A nanobody against a bacterial methyltransferase domain

The starting design is a 114-residue nanobody modelled against a bacterial methyltransferase domain-containing protein. All structures and binding outcomes here are computed, with no measurements behind them.

Target: MATLEFGEEGARQVERTYATPDVVAQRAQVLALLAPQAGERVLDIGSGPGYLAESIADAVGPTGAVHGLDPSEAMNALAKARCTSRPWVHIQ

Starting design: QVQLVESGGGLVQAGGSLRLSCAASGSISDFFAMGWYRQAPGKQRELVAAIYRSDYTYYADSVKGRFTLSRDNAKNTVYLQMNSLKPEDTAVYYCNVRSFRDYWGQGTQVTVSS

Co-folded model of the target and the binder:
């Protein structure tokens, strides 16, 4: 799959878009549907800047795991920074 | 809707102690994690300590052995006991409850003078 290729500043712009109210609300609905449980191991495909992975990580806690996959190296760098305090999060 | 009110920040000399409190209004029975973040000027907000619904408690390496997170469910309150404070602990400390939505306190300033 082709993805939008952009530098670090472009990645920061996408990150800001993910923090907008509509996207935040959509993420909350996804979390409610997924209903991740303590200790579960979850794969997050298309993890982008890591907002959903971070939330899933807190829901499953340190006894679980989250694996985030995204083809963009710039997105993965943001996701790694966002999730750095959660060693049970593994960004591709 | 959950509202978070922090207290206990202030100015303290290096080596001193502070206890932060975060009182939540409303029920927090559906939380994933409760804890504290901090942000120093010009730096990213970082997770300091969190207690998860599995009752596992996480501490950042920089605060392990000095900070203790505790919870009083009857009072809907989370506490952060901060001992052996260092100037690098100076930051605004934010209470956070993570559930389907994030809830954040207003922040409380902690300043540790050398």
């Amino acid at each position: 799959m082709a993805t939008l290729e952009f530098g670090e500043e472009g990645a920061r712009q996408v990150e800001r878009t993910y923090a907008t109210p509509d996207v935040v609300a959509q993420r909350a609905q996804v979390l409610a549907l997924l209903a991740p449980q303590a200790g579960e191991r979850v794969l997050d495909i298309g993890s982008g800047p890591g907002y959903l992975a971070e939330s899933i990580a807190d829901a499953v806690g340190p006894t679980g795991a989250v694996h985030g996959l995204d083809p963009s190296e710039a997105m993965n760098a943001l996701a790694k920074a966002r999730c750095t305090s959660r060693p049970w999060v593994h960004i591709q | 809707q959950v509202q978070l009110v922090e207290s206990g920040g202030g100015l303290v000399q290096a080596g001193g102690s502070l206890r932060l409190s975060c009182a939540a209004s409303g029920s927090i029975s559906d939380f994933f994690a409760m804890g504290w973040y901090r942000q120093a000027p010009g730096k990213q907000r970082e997770l300091v300590a969190a207690i998860y619904r599995s009752d596992y408690t996480y501490y950042a390496d920089s605060v392990k052995g000095r900070f203790t997170l505790s919870r009083d469910n009857a009072k809907n309150t989370v506490y952060l006991q901060m001992n052996s404070l260092k100037p690098e602990d100076t930051a605004v400390y934010y209470c956070n409850v993570r559930s389907f939505r994030d809830y954040w306190g207003q922040g409380t300033q902690v300043t540790v003078s050398s």

Numbering runs sequentially along each chain. The nanobody sits across a target helix bearing E54, D58 and A59. CDR1 rests on this helix, CDR2 extends to target P36, P62 and W88, and CDR3 reaches from the helix to target L31 and A32. Framework residues Y37 and L47 meet target R86 and S85. Mutations are always in the binder, and each variant is built on and compared with the best design so far, called the reference.

Binder A33 (CDR1) touches target D58, while R98 (CDR3) forms salt bridges to target E54 and D58. With A33K and R98K, which way does binding move?

Prediction: Neither way, and the reference stays. Both lysines pair with target D58 but lie near the positive R86, and the E54 bridge disappears. Gains and losses may cancel.

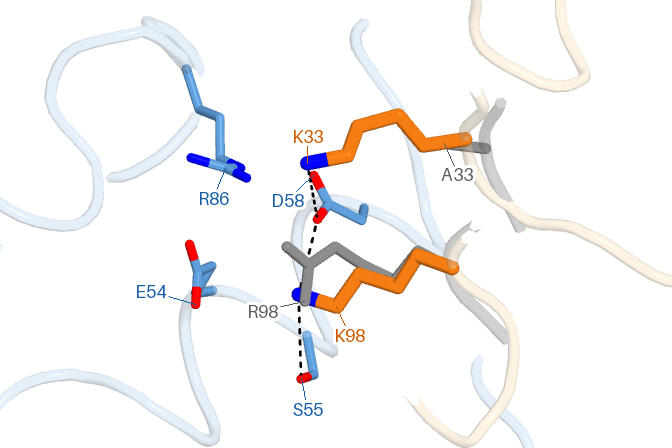
A33K and R98K near target E54, D58 and R86, with old side chains gray, new ones orange and target residues blue. The close-ups each come from a single predicted structure, whose polar contacts are dashed; a bond that most other predictions lack is treated as absent in the text.

Binder R53 (CDR2) hydrogen-bonds to the backbone of target P36, and F100 (CDR3) lies against target L31 and A32. Are R53S and F100P worth making?

Prediction: Probably not, as binding is expected to fall. The variant has no reliable pose. Serine may be too short, or proline may distort CDR3.

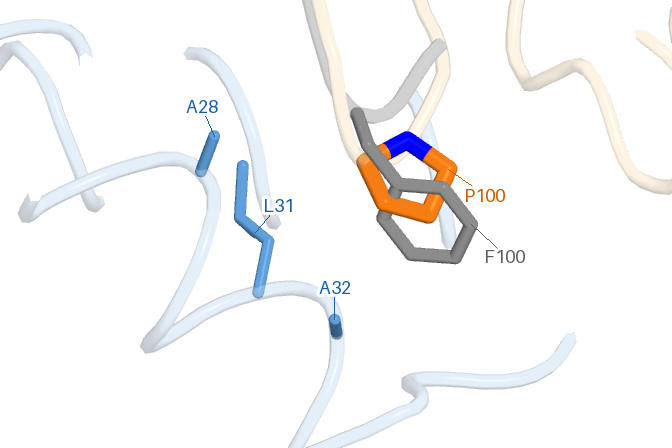
F100P beside target A28, L31 and A32.

Binder A33 rests against target D58. Does A33S change the hold on the target?

Prediction: Yes, the modelled hold improves, and this becomes the reference. Serine keeps the contact and hydrogen-bonds to D58, probably because its small hydroxyl suits the carboxylate without crowding it. Binder F32 also gains target L31, and F100 gains target A28.

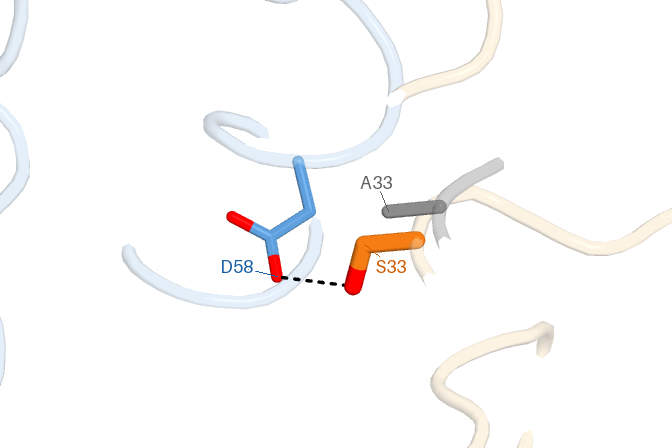
A33S beside target D58.

Binder F32 (CDR1) covers target L31, D58 and A59, and Y56 (CDR2) leans on target P62. Is the F32Y, Y56F variant predicted to bind more strongly?

Prediction: No, it appears comparable and is not adopted. Y32 adds target S55, and F56 still meets P62. Both positions remain aromatic, which plausibly preserves the fit.

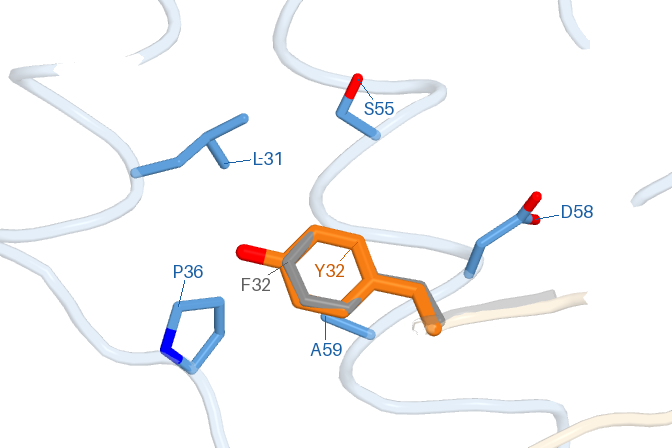
F32Y among target L31, S55, D58 and A59.

In the reference, binder F32 touches target L31, D58 and A59, and R53 bonds to the backbone of target P36 and A59. What do F32Y and R53S do to the interaction?

Prediction: They loosen it in the model. Y32 makes the same contacts as in the previous variant, while S53 makes no lasting ones, so suspicion falls on the serine.

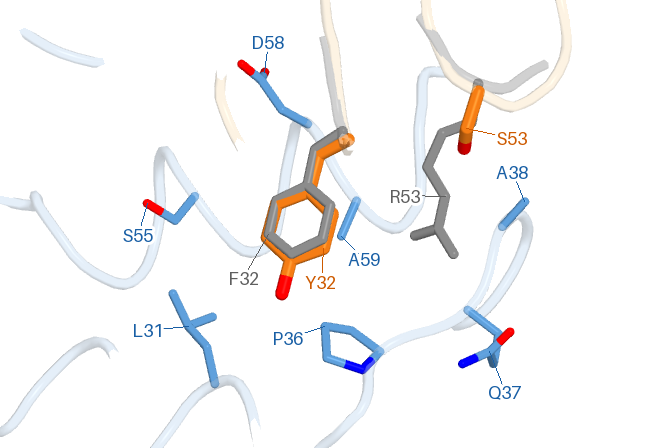
F32Y and R53S near target L31, P36, D58 and A59.

Binder R98 bridges to target E54 and D58 and touches S55, whereas R101 (CDR3) only grazes target V24, A25 and A28. Should R98M with R101A be a priority?

Prediction: No, computed binding drops sharply, and no dependable pose emerges. Methionine cannot form salt bridges, a likely cause, although R101A may contribute.

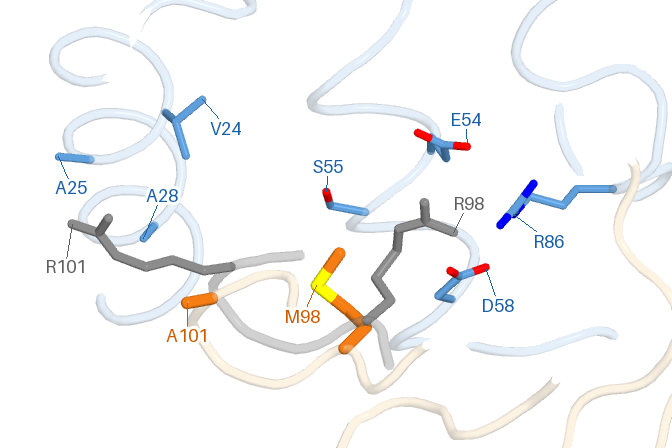
R98M and R101A near target V24, A25, A28, E54 and D58.

Binder R53 bonds to the target backbone at P36 and A59, and F100 covers target A28, L31 and A32. In which direction do R53Y and F100L shift binding?

Prediction: Steeply downward. Y53 finds no steady partner, and L100 keeps target L31 and A32 but loses A28. Either change could be responsible.

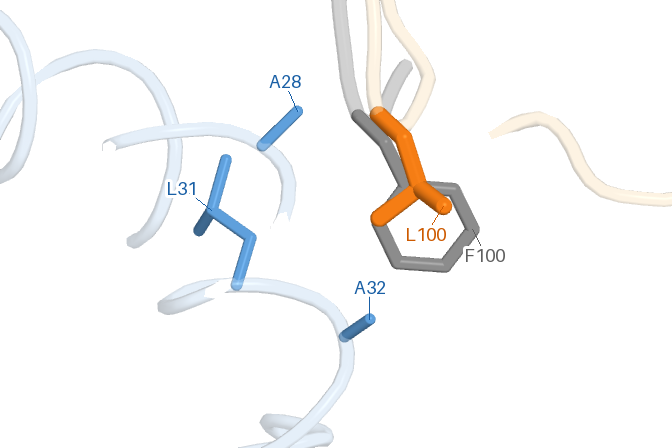
F100L beside target A28, L31 and A32.

The ring of binder F32 sits on target L31, D58 and A59. Is F32I worthwhile?

Prediction: Probably not; a large loss of binding is expected, with no trustworthy pose. Isoleucine is also hydrophobic, but its branched shape presumably cannot replace a flat ring here.

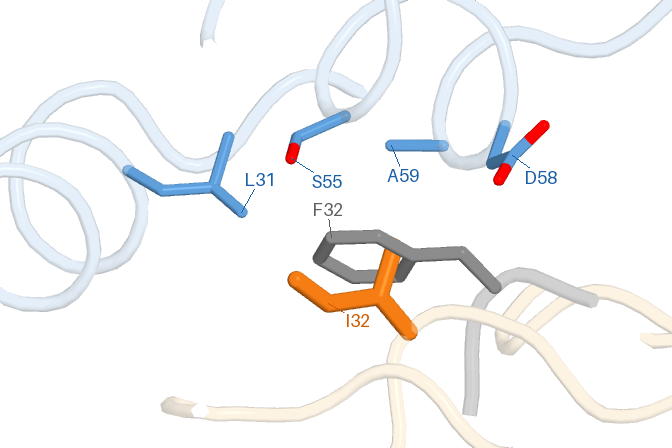
F32I near target L31, S55, D58 and A59.

Binder R98 pairs its charge with target E54 and D58. Does the R98H variant grip any differently?

Prediction: Yes, its modelled grip weakens. Histidine hydrogen-bonds to target S55 and D58 but forms no salt bridge, and binder F32 and F100 lose target L31 and A28, respectively. A shorter, largely neutral side chain seems a poor match for this acidic patch.

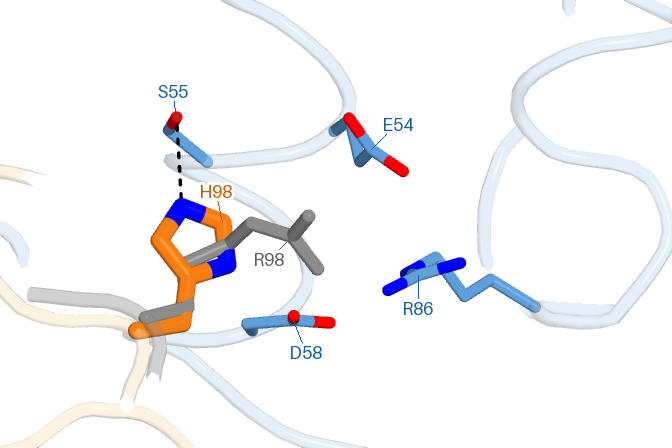
R98H near target E54, S55, D58 and R86.

Binder R53 reaches the backbone of target P36 and A59. Does R53S alone give stronger predicted binding?

Prediction: No, it appears weaker. Serine has no persistent contact, and binder F32 slips off target L31. The missing backbone bonds are the likely cost, and this mutation could account for the earlier decline alongside F32Y.

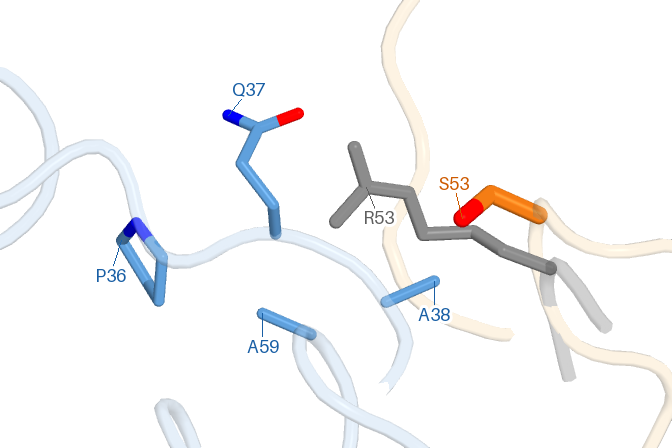
R53S near target P36, Q37, A38 and A59.

In CDR2, binder Y52 lies against target D58 and W88, and Y56 against target P62. How do Y52M and Y56E affect the interaction?

Prediction: They loosen it greatly, leaving the computed pose uncertain. Glutamate seems ill suited to a nonpolar proline surface, but its effect cannot be separated from methionine's.

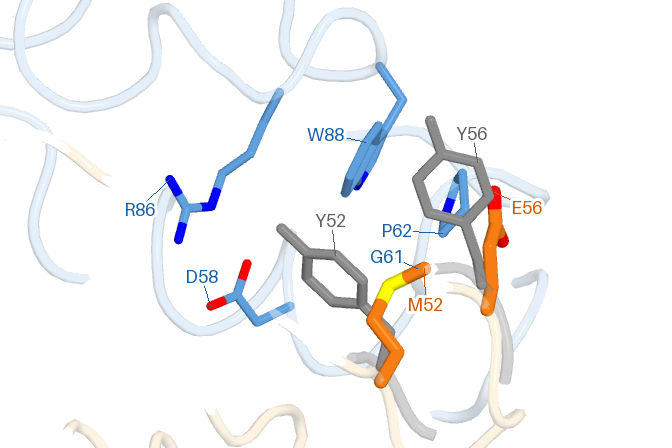
Y52M and Y56E, laid onto the reference pose, near target D58, P62 and W88.

Binder F100 occupies the helical patch of target A28, L31 and A32. Does F100V deserve priority?

Prediction: Yes, expected binding rises, and this becomes the reference. Valine touches the same residues, so the contacts do not explain the gain. A compact hydrophobic group may simply fit more easily.

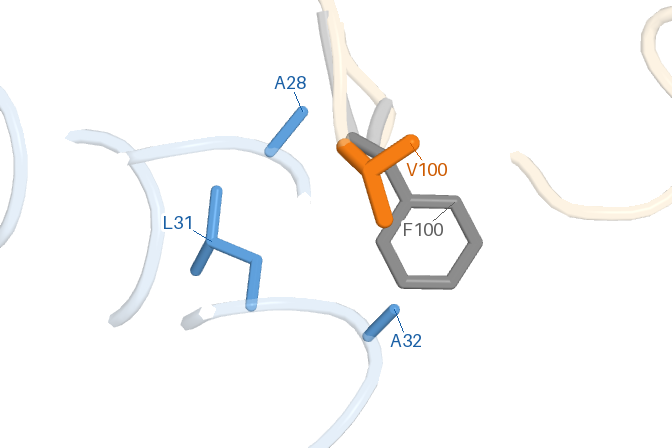
F100V beside target A28, L31 and A32.

Binder Y52 now touches target D58, P62 and W88, and R101 touches target A25. Which way does binding go with Y52L and R101Y?

Prediction: Upward, and both mutations enter the reference. Y101 spreads over target V24, A25 and A28, a nonpolar surface that plausibly suits a ring. L52 keeps only D58, but binder Y56 gains target W88, and binder Y37 and Y58 gain hydrogen bonds to target E54 and D58, respectively. Binder R53 gives up its backbone bonds, and L47 leaves target S85. The interface seems to resettle, and neither mutation can be credited alone.

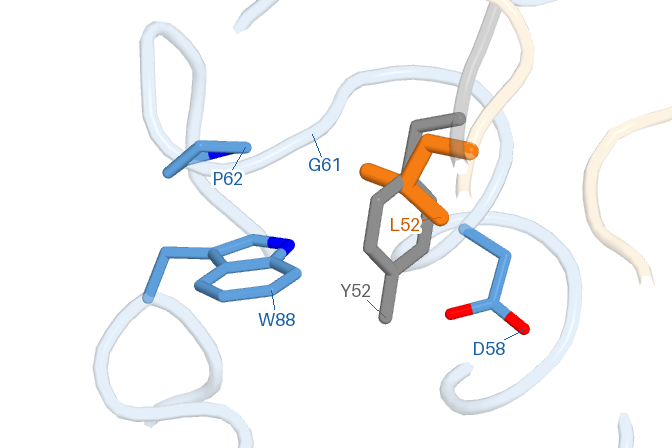
Y52L near target D58, G61, P62 and W88.

Binder R98 still forms salt bridges to target E54 and D58, close to R86. Is R98V worth trying?

Prediction: Probably not, since computed binding falls steeply and no convincing pose remains. Valine removes any repulsion from target R86, but the lost reach and charge pairing apparently matter far more.

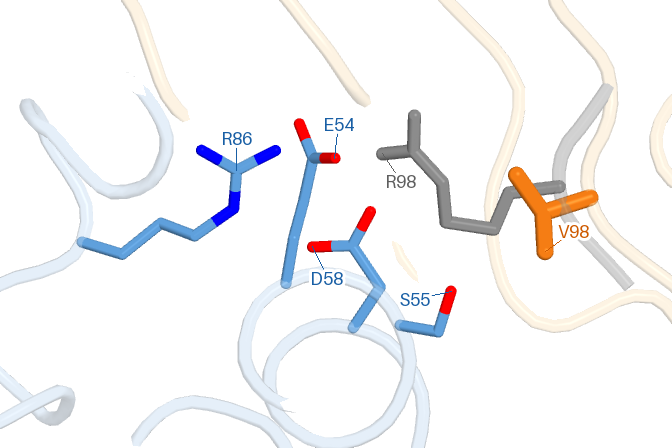
R98V, laid onto the reference pose, near target E54, S55, D58 and R86.

Binder F32 now spans target L31, S55, D58 and A59. Does F32L alter the hold?

Prediction: Yes, the modelled hold is much weaker. Leucine misses target L31. Binder L52 picks up target W88, but R98 packs less against target D58 and Y101 loses target A25. As with isoleucine, an aliphatic group seems unable to stand in for the ring.

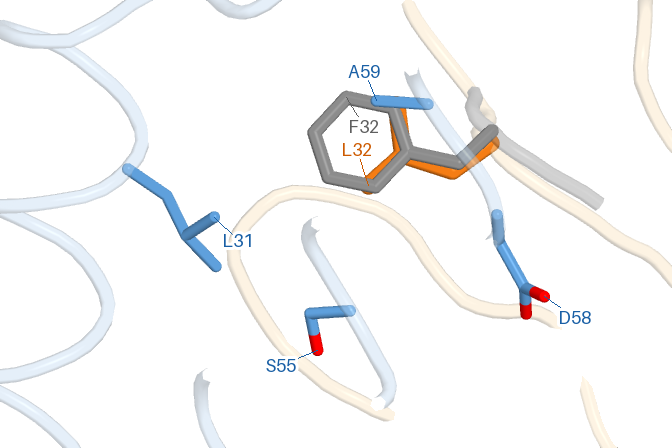
F32L among target L31, S55, D58 and A59.

Binder S33 hydrogen-bonds to target D58, which L52 also touches. Is the S33H, L52H variant expected to bind more strongly?

Prediction: No, it appears far weaker. H33 touches D58 without the hydrogen bond. H52 bonds to the target backbone at D58, A59 and G61, and binder R53 regains its backbone bonds. However, binder F32, Y37 and Y56 lose target L31, E54 and W88, respectively. The new bonds may come at the price of a poorer overall fit.

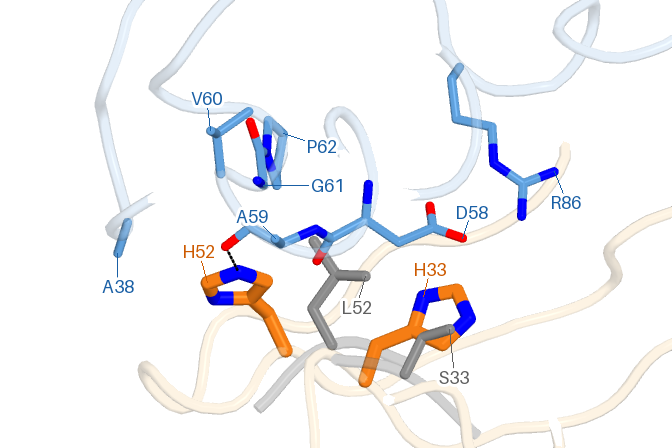
S33H and L52H near target A38, D58, A59 and G61.

Binder L52 touches target D58, while Y58 (CDR2) hydrogen-bonds to target D58 and R86 and lies against S85, R86 and W88. What do L52H and Y58P do to the interaction?

Prediction: They loosen it in the model, so the reference stays. H52 meets target D58 and W88, but P58 has no stable contact, and binder Y37 loses its bond to target E54. Removing the tyrosine is a plausible cause, though histidine may share the blame.

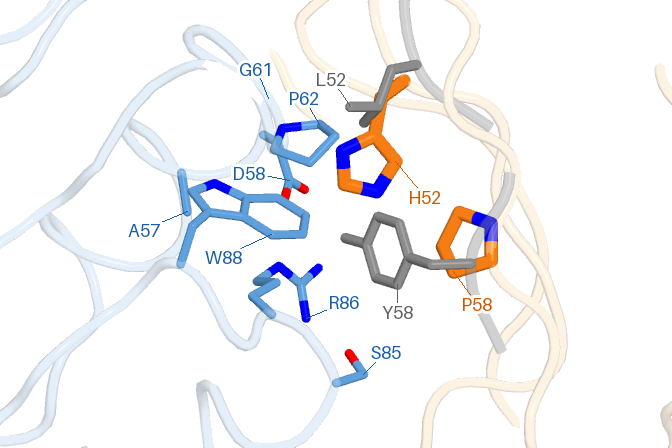
L52H and Y58P near target D58, S85, R86 and W88.

The best design carries A33S, Y52L, F100V and R101Y. It is predicted to bind far better than the start, with moderate confidence in its interface.

Final design: QVQLVESGGGLVQAGGSLRLSCAASGSISDFFSMGWYRQAPGKQRELVAAILRSDYTYYADSVKGRFTLSRDNAKNTVYLQMNSLKPEDTAVYYCNVRSVYDYWGQGTQVTVSS

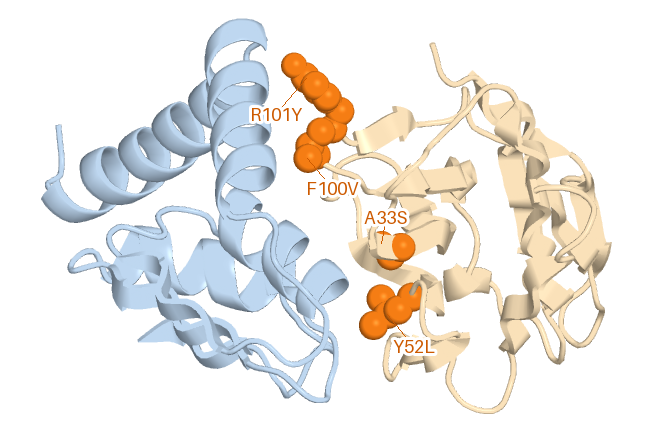
The whole final complex, with the target pale blue, the binder pale orange and side chains that differ from the start as orange spheres.

The predictions favor a binder organized around target D58. That means a long, positive side chain at binder position 98, where arginine also reaches target E54, a small hydrogen-bond donor such as serine at 33, and an aromatic ring at 32 that extends to target L31. On the nonpolar helix from target V24 to A32, they favor valine at binder 100 and tyrosine at 101, the latter tested only together with leucine at 52. Binder tyrosines 37, 56 and 58 complete the modelled interface around target E54, P62, R86 and W88.

The predictions argue against uncharged residues at binder 98, aliphatic ones at 32 and serine at 53, although the final R53 no longer makes its backbone bonds. Histidine at 33 or 52, glutamate at 56 and proline at 58 or 100 also look unfavorable, but each was tried only alongside another mutation.